The surface this binder covers is made of a helix near the target's N-terminus, two helical segments farther along the chain, and adjoining loops. It is rich in leucine and alanine, with polar side chains and backbone groups among them. The target is the medium/long-chain acyl-CoA thioesterase YigI from Kangiella, possibly a single domain of it, and the binder is a 70-residue minibinder. All structures and binding changes described here are computational predictions, not observations.

Target sequence: MSSLPQEALHMLGEALVNNIPFNRHIGLTYQTVSEEECVITFDMKPELVGNYIQGILHGGVISSAMDMVGGTMAAVGILHSNPATHLEELQKKIAKLSTIDLRVDFLRPGRGKQFIARAELLRAGKRVAVVRTELRNEEGVQIAVATGSFMVG

Starting binder sequence: GETYTERVRVEGRDIEVRFERLSRNRWRVTGTADDGAQVIAEYDENQLSPSLVLALVLLQFMRGQAEPVQ

Computed backbone of the complex, before any changes:
């Protein structure tokens, strides 16, 4: 199984992260899209605050970022696992990519200037991909971890 | 019909990717390399974004899955 070209991975990051309107609203941008990991980041801003008194990230923002990086990782898995698949069939697989579940453990308050969500594949099944994700702030404090399942087939 | 064109340089090749609207939600995408090789597909804009389709078309070129123009 050959490696995916870097140019394709970068374009996938643009299409799946940077160009999605909801992601632009939050301020999500990709940092790494690769076969080993996907990383997205976003900066703190007032619109993302959930606990107004403490000034920390809304739990839904955390979950959304982890869902997006997980989905991107699953998409890379589809491309990696289907090296000979014709474009139209590959399009169908990508179009059907969806979150089945995401279990988020909120460990520490979402406090910081920048947040980094990282994903890796735990299992690249034919129909279901299992992804492990985590969110940290710019100082390396682990805010949340999650395991998610994505439909890939 | 609406049409849009992107030009991308990949692995020393210039690739022109043309998007043509076929109907309300349907598009045809045609990638053509400077050596004449082509990738052609159709997609539904409600299922896939043009950015994602562009990435997939270019991946086909990078994998050597484009077909010579006859």
């Amino acid at each position: 199984m050959s490696s995916l070209p870097q140019e394709a991975l970068h374009m996938l990051g643009e299409a799946l992260v940077n160009n999605i309107p909801f992601n632009r609203h939050i301020g999500l941008t990709y940092q790494t899209v690769s076969e080993e990991e996907c990383v997205i980041t976003f900066d703190m801003k007032p619109e993302l605050v959930g606990n107004y008194i403490q000034g920390i990230l809304h739990g839904g923002v955390i979950s959304s970022a982890m869902d997006m990086v997980g989905g991107t990782m699953a998409a890379v898995g589809i491309l990696h696992s289907n090296p000979a698949t014709h474009l139209e069939e590959l399009q169908k697989k990508i179009a059907k990519l969806s979150t089945i579940d995401l279990r988020v453990d909120f460990l520490r308050p979402g406090r910081g200037k920048q947040f980094i969500a990282r994903a890796e594949l735990l299992r690249a099944g034919k129909r279901v991909a299992v992804v492990r994700t985590e969110l940290r702030n710019e100082e390396g404090v682990q805010i949340a971890v999650a395991t998610g399942s994505f439909m890939v087939g | 019909g609406e049409t849009y064109t992107e030009r991308v340089r990949v692995e020393g090749r210039d690739i022109e990717v043309r998007f043509e609207r076929l109907s309300r939600n349907r598009w045809r995408v045609t990638g053509t390399a400077d050596d004449g090789a082509q990738v052609i597909a159709e997609y539904d804009e409600n299922q896939l974004s043009p950015s994602l389709v562009l990435a997939l078309v270019l991946l086909q070129f990078m994998r050597g899955q484009a077909e010579p123009v006859q």

The binder meets the target through its helix, its fourth strand and the loops flanking the helix. Each step alters the best design so far, called the parent, and is compared with it.

## Step 1: Gln60Tyr and Gln65Leu

Binder Gln60, in the helix, rests against target Leu87, while Gln65, in the following loop, hydrogen-bonds to the backbone of target Pro83. With Gln60Tyr and Gln65Leu, predicted binding comes out weaker than for the parent, which is retained. The variant cannot be placed reliably on the target, and this step alone cannot separate the two changes.

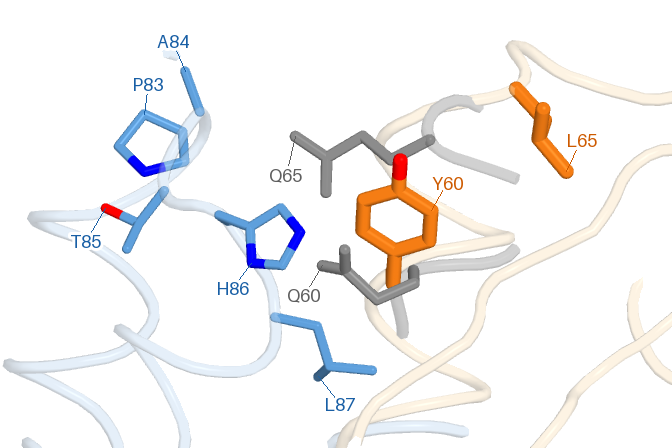
Gln60Tyr and Gln65Leu near target Pro83 to Leu87, with old side chains gray, new ones orange and target residues blue. Each close-up shows one of several predicted models, with close polar atoms joined by dashes; the text follows the consensus of the predictions, so the two can differ.

## Step 2: Ala55Phe and Met62Arg

In the binder helix, Ala55 touches target Met11, and Met62 lies against target Pro5, Glu7 and Ala8. Ala55Phe with Met62Arg counts as a heavy loss for predicted binding, and the parent stays. No dependable bound structure emerges. A ring may not fit where a methyl group sat, and arginine may suit the Met62 site poorly; either could be responsible.

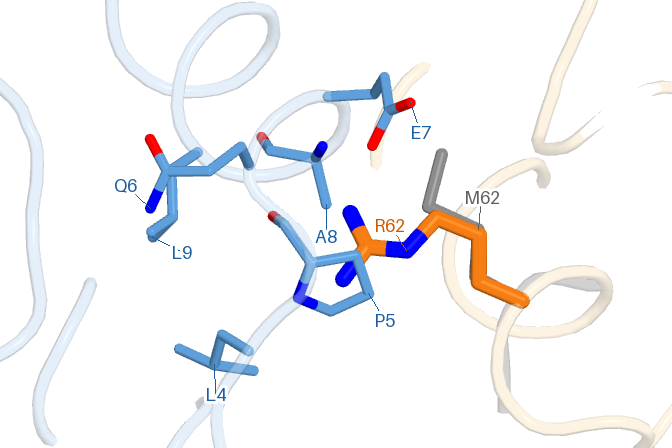
Met62Arg, laid onto the parent's pose, beside target Leu4 to Leu9.

## Step 3: Val8Lys and Glu67Arg

Neither binder Val8, in the first strand, nor Glu67, in the terminal loop, has a steady contact with the target. The computed reading of Val8Lys with Glu67Arg is a probable gain in affinity, and this variant becomes the parent. The new residues make no steady contacts either, so contacts do not explain the gain. Both changes make the binder more positive, which might act at a distance.

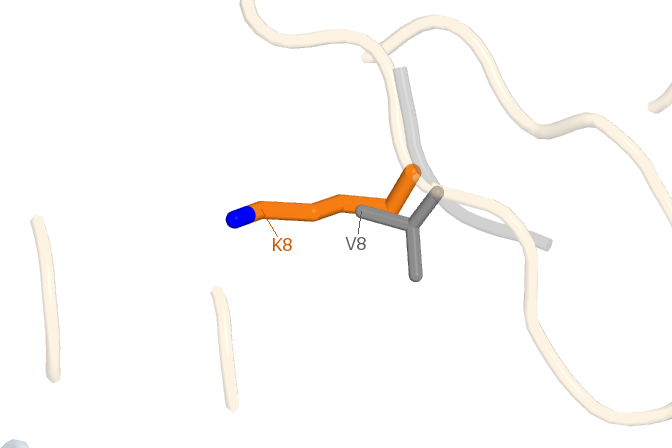
Val8Lys, with no target residue close enough to be drawn.

## Step 4: Met62Glu

Binder Met62 spans target Pro5, Glu7 and Ala8. Given Met62Glu, the binder is expected to bind less well, so the change is dropped. Glutamate keeps only the Pro5 contact, and binder Leu58 loses target Met11. A carboxylate is probably a poor substitute for methionine's nonpolar chain, and repulsion from target Glu7 may add to the cost.

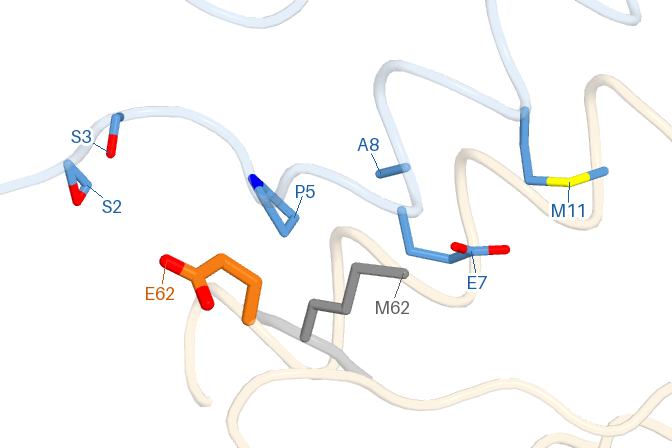
Met62Glu among target Ser2, Ser3, Pro5, Glu7, Ala8 and Met11.

## Step 5: Arg63Met

Late in the binder helix, Arg63 hydrogen-bonds to the backbone of target Leu79 and Asn82 and leans on Pro83. The predicted effect of Arg63Met is to weaken the interaction, and arginine is kept. Methionine touches target Leu4, Pro5 and Pro83, and binder Val39 picks up target Leu87. These contacts apparently cannot repay the lost hydrogen bonds to backbone carbonyls, which a methionine side chain cannot donate.

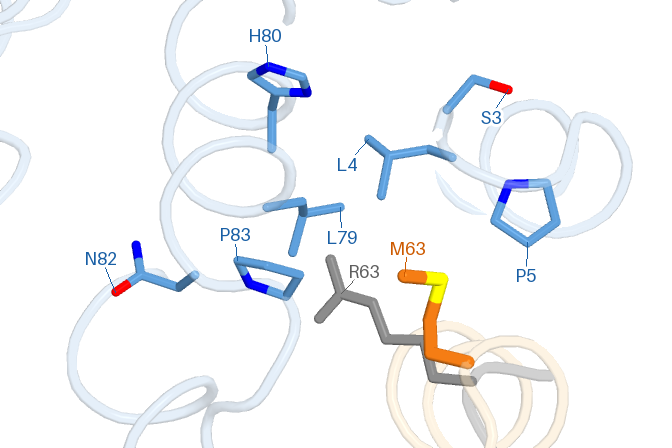
Arg63Met near target Leu4, Pro5, Leu79, Asn82 and Pro83.

## Step 6: Leu52Lys

Binder Leu52, early in the helix, bridges target Ala15, Leu16 and Ile94. Variant Leu52Lys shows a computed loss in affinity and is set aside. Lysine retains only Leu16, although binder Arg63 gains a hydrogen bond to the target's Pro83 backbone. The site is nonpolar, so a branched hydrocarbon likely fills it better than a slender chain with a charged tip.

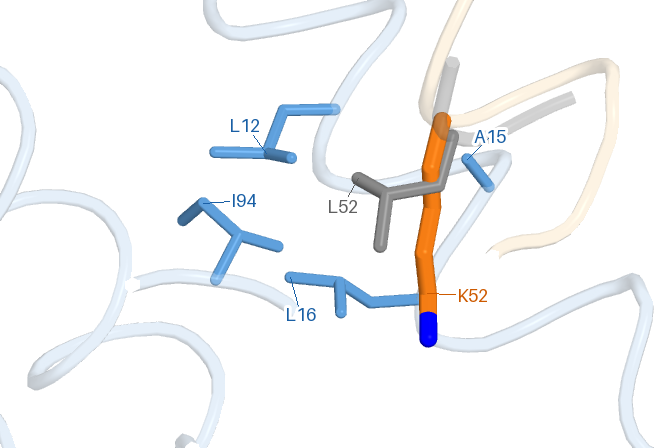
Leu52Lys beside target Leu12, Ala15, Leu16 and Ile94.

## Step 7: Ala55Leu and Met62Gly

Binder Ala55 meets target Met11, and Met62 covers target Pro5, Glu7 and Ala8. With Ala55Leu and Met62Gly, modelled binding comes out far weaker, and the parent stands. The binding mode is left uncertain. Leucine may crowd position 55, while glycine removes a contacting side chain and tends to loosen helices, but their shares are unknown.

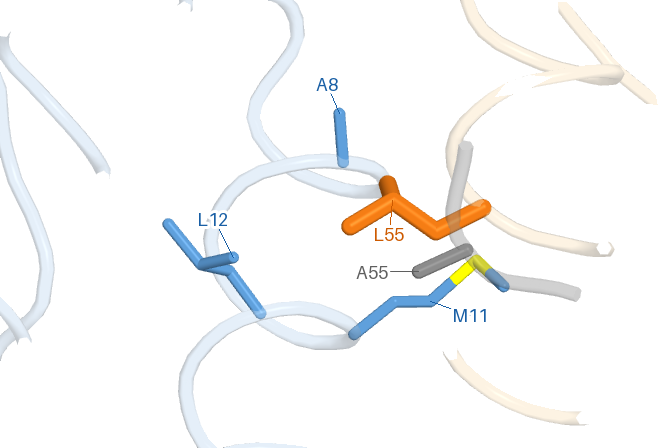
Ala55Leu facing target Ala8, Met11 and Leu12.

## Step 8: Met62Gln

Binder Met62, in contact with target Pro5, Glu7 and Ala8, is now changed to an uncharged polar residue. Met62Gln counts as a loss for predicted binding and is not kept. Like glutamate, glutamine touches only Pro5. Binder Glu42 loses its backbone hydrogen bond to target Gln91, while Arg63 gains one to the target's Pro83 backbone. Since acid and amide both fall short, lost nonpolar contact is a better explanation than charge alone.

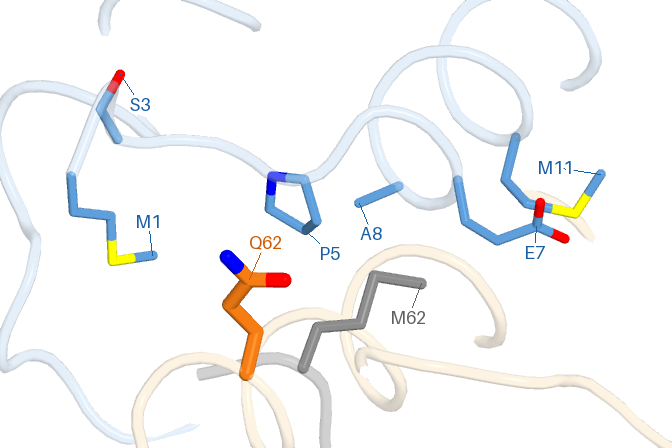
Met62Gln near target Pro5, Glu7, Ala8 and Met11.

## Step 9: Arg67Ala

Binder Arg67, introduced in step 3, has no steady partner on the target. The computed reading of Arg67Ala is probably no real difference in affinity, and the parent keeps arginine. Alanine also lacks a steady contact, and binder Leu56 loses target Leu87 without evident cost. The earlier gain thus seems not to need arginine here; it may come from Lys8 or from removing Glu67.

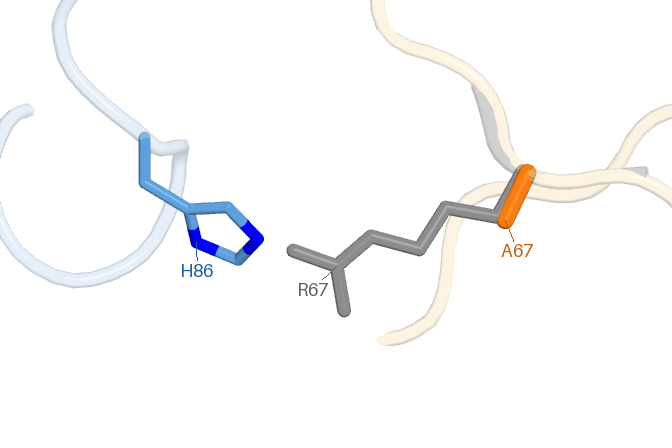
Arg67Ala near target His86.

## Step 10: Arg63Gln and Gln65Ser

Binder Arg63 hydrogen-bonds to the backbone of target Leu79 and Asn82, and Gln65 to that of Pro83. Given Arg63Gln and Gln65Ser, the binder is expected to bind less well, and neither is carried forward. Gln63 only grazes target Leu4, Pro5 and Pro83, and Ser65 grazes Ala84. Around target Leu87, binder Val39 and Val57 gain contact, Gln60 bonds to the backbone, and Leu56 lets go. The shorter side chains probably cannot reach the original hydrogen-bond partners, though the cost cannot be divided between them.

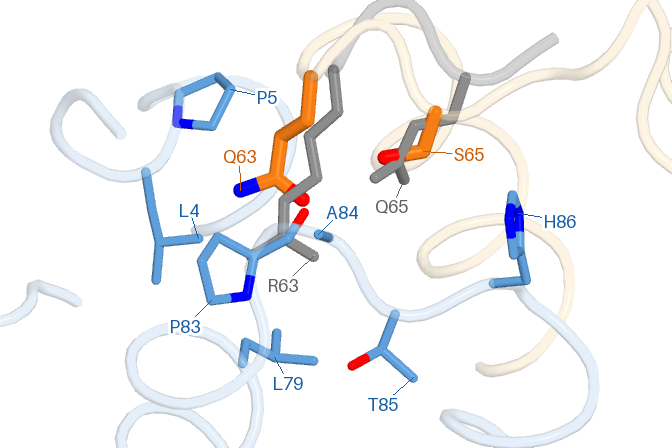
Arg63Gln and Gln65Ser near target Leu4, Pro5, Leu79 and Pro83 to His86.

## Step 11: Leu52Phe and Leu59Ala

In the binder helix, Leu52 touches target Ala15, Leu16 and Ile94, and Leu59 touches target Leu4, Pro5, Ala8 and Leu79. The predicted effect of Leu52Phe with Leu59Ala is to weaken the interaction greatly, so both leucines stay. No trustworthy complex is obtained. The pair may overfill one site and leave a hollow at the other, suggesting that nonpolar character is not enough without fit.

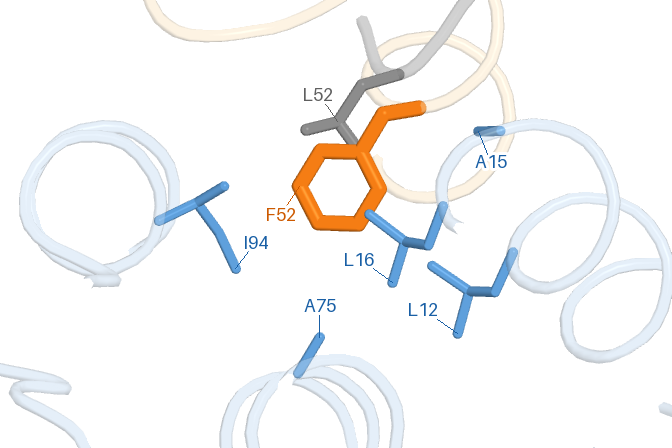
Leu52Phe among target Leu12, Ala15, Leu16, Ala75 and Ile94.

## Step 12: Ala55Asp

Binder Ala55, against target Met11, is now changed by itself. Variant Ala55Asp shows a large computed loss in affinity and is discarded. Its position on the target is unresolved. Aspartate adds both bulk and charge against a nonpolar face, where it would likely shed water without finding a partner. Together with the phenylalanine and leucine variants, which each carried a second change, this suggests a tight, nonpolar site.

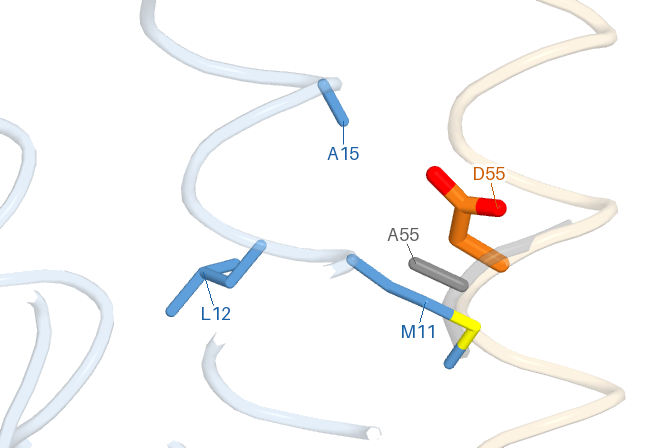
Ala55Asp facing target Met11, Leu12 and Ala15.

## Step 13: Leu56Lys and Arg63Tyr

Binder Leu56, in mid-helix, lies against target Leu87, Leu90, Gln91 and Ile94, while Arg63 bonds to the target backbone at Leu79 and Asn82. With Leu56Lys and Arg63Tyr, predicted binding comes out far weaker, and the parent is unchanged. The model finds no convincing placement. Burying a charge among nonpolar residues and giving up arginine's hydrogen bonds are both plausible causes.

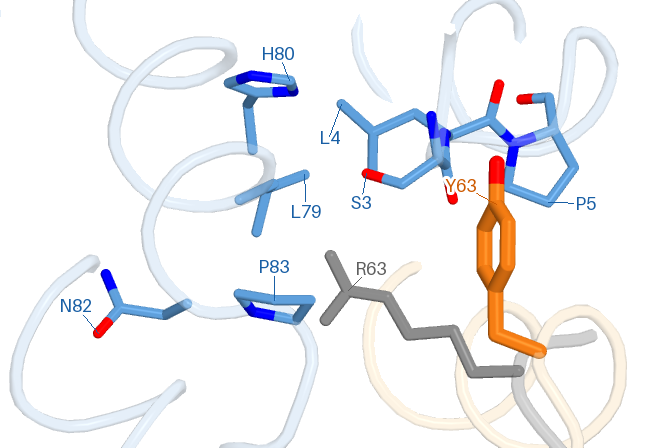
Arg63Tyr, laid onto the parent's pose, near target Leu4, Pro5, Leu79, Asn82 and Pro83.

## Step 14: Tyr43Ser

Binder Tyr43, in the fourth strand, just brushes target Gln91. Tyr43Ser counts as a loss for predicted binding, and tyrosine remains. Serine has no steady target contact. Binder Ser51 loses target Ala15 and Leu56 loses target Leu90, though Arg63 gains a bond to the target's Pro83 backbone. These indirect effects suggest that the ring helps position the binder's helix.

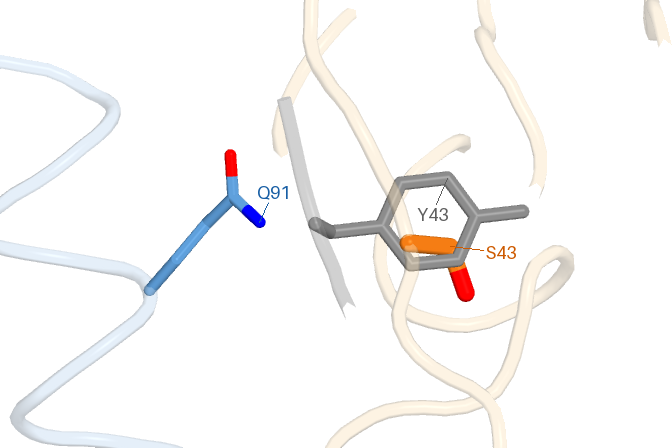
Tyr43Ser near target Gln91.

## Step 15: Tyr43Arg and Leu56Tyr

Binder Tyr43 lightly touches target Gln91, and Leu56 contacts target Leu87, Leu90, Gln91 and Ile94. The computed reading of Tyr43Arg with Leu56Tyr is a probable large loss in affinity, so the parent is retained. There is no reliable structure to inspect. Tyrosine may be too bulky at position 56, and arginine may not give the support of a ring at 43, but neither effect is isolated.

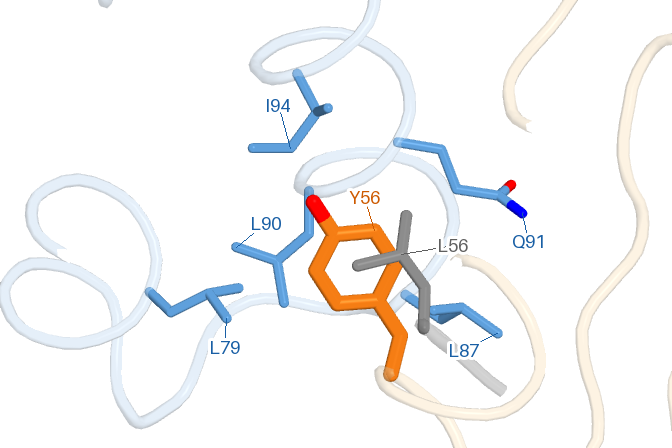
Leu56Tyr among target Leu79, Leu87, Leu90, Gln91 and Ile94.

## Step 16: Gln65Leu

Binder Gln65, in the loop after the helix, hydrogen-bonds to the backbone of target Pro83. Given Gln65Leu alone, the binder is expected to bind far better, and this variant becomes the parent. Leucine settles against target Ala84 and His86 and makes a backbone hydrogen bond to His86. Binder Val39 gains target Leu87, while Leu56 loses target Leu90.

The likely benefit is that nonpolar contact and a main-chain bond together fasten the binder's loop to the target's. The predicted loss in step 1 now points toward Gln60Tyr, although that parent also differed at positions 8 and 67.

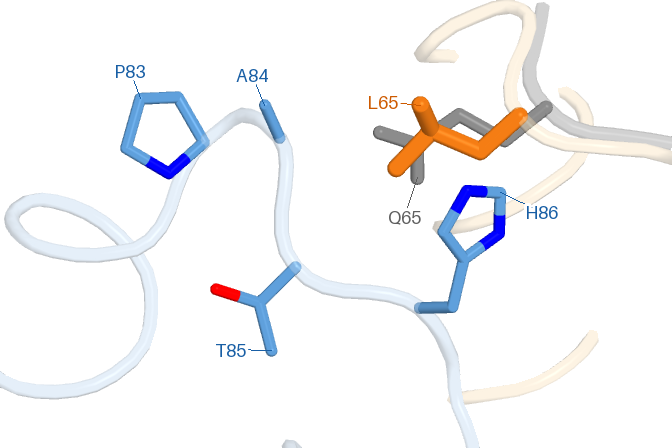
Gln65Leu beside target Pro83, Ala84, Thr85 and His86.

## Step 17: Arg63Trp

In the new parent, binder Arg63 still bonds to the backbone of target Leu79 and Asn82 and touches Pro83. The predicted effect of Arg63Trp is to weaken the interaction, and arginine stays. Tryptophan spreads over target Pro83, Ala84, Thr85 and Leu90, while binder Leu56 gains target Leu90 and Leu65 gains target Thr85. However, arginine's hydrogen bonds disappear, as do the bond from Leu65 to target His86 and the contact of Leu59 with target Leu4. As with methionine, added surface seems not to replace well-placed hydrogen bonds.

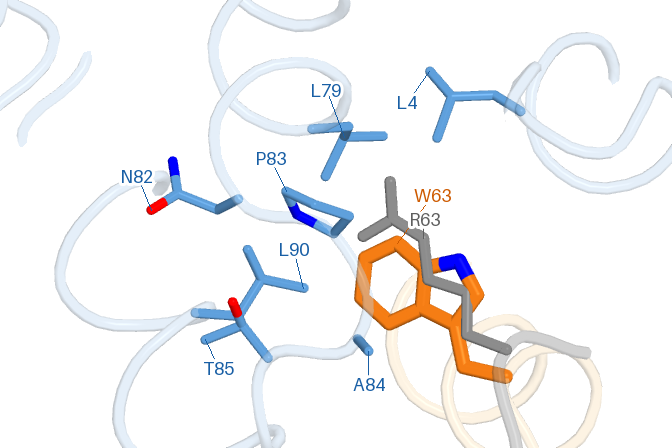
Arg63Trp near target Leu4, Leu79, Asn82 to Thr85 and Leu90.

## Step 18: Ser51Tyr

Binder Ser51, near the start of the helix, makes glancing contact with target Ala15 and Asn19. Variant Ser51Tyr shows essentially no change in computed affinity, and the parent keeps serine. Tyrosine makes fuller contact with both residues. The position probably lies at the rim of the interface, where a large ring finds room but adds little.

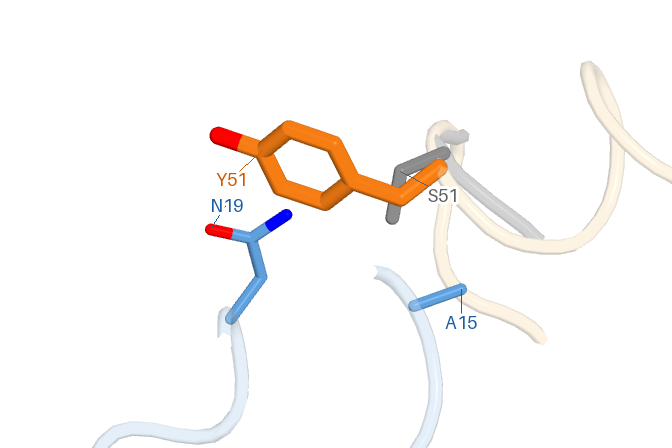
Ser51Tyr beside target Ala15 and Asn19.

## What the target asks of a binder

The best design overall is that of step 16, carrying Val8Lys, Glu67Arg and Gln65Leu. It is predicted to bind far better than the starting design, and its interface is modelled with confidence.

Final binder sequence: GETYTERKRVEGRDIEVRFERLSRNRWRVTGTADDGAQVIAEYDENQLSPSLVLALVLLQFMRGLARPVQ

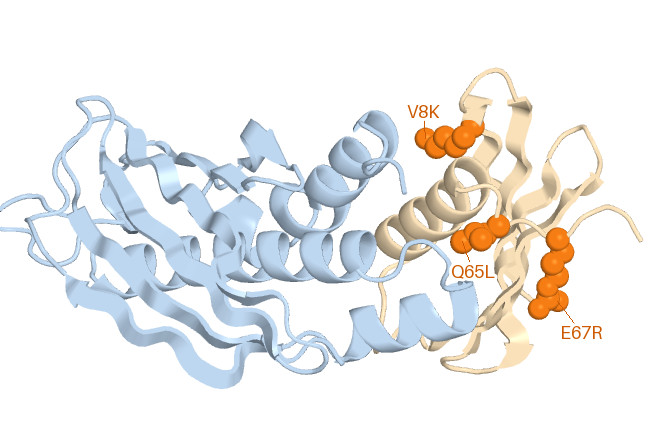
The final complex, with the target pale blue, the binder pale orange and side chains that differ from the start as orange spheres.

The predictions favor a closely fitted nonpolar face on the binder helix. Leu52 meets target Ala15, Leu16 and Ile94, a small Ala55 faces target Met11, and Met62 covers target Pro5, Glu7 and Ala8. Leu56, against target Leu87 and Gln91, and Leu59, against target Leu4, Pro5, Ala8 and Leu79, appear to belong to this core, though both were altered only in paired changes. Binder Val39, Ala41, Glu42, Leu48 and Leu58 extend the interface but were not varied.

At the target segment from Leu79 to His86, the predictions favor arginine at binder position 63 for its hydrogen bonds to the backbone, and leucine at 65 against Ala84 and His86. They also favor keeping Tyr43 and, less directly, Gln60, along with the Lys8 and Arg67 pair, although position 67 accepts alanine and position 51 accepts tyrosine. They disfavor charge at 52 or 55, polar residues at 62, probably extra bulk at 55, and trading the hydrogen bonds of Arg63 for more nonpolar surface.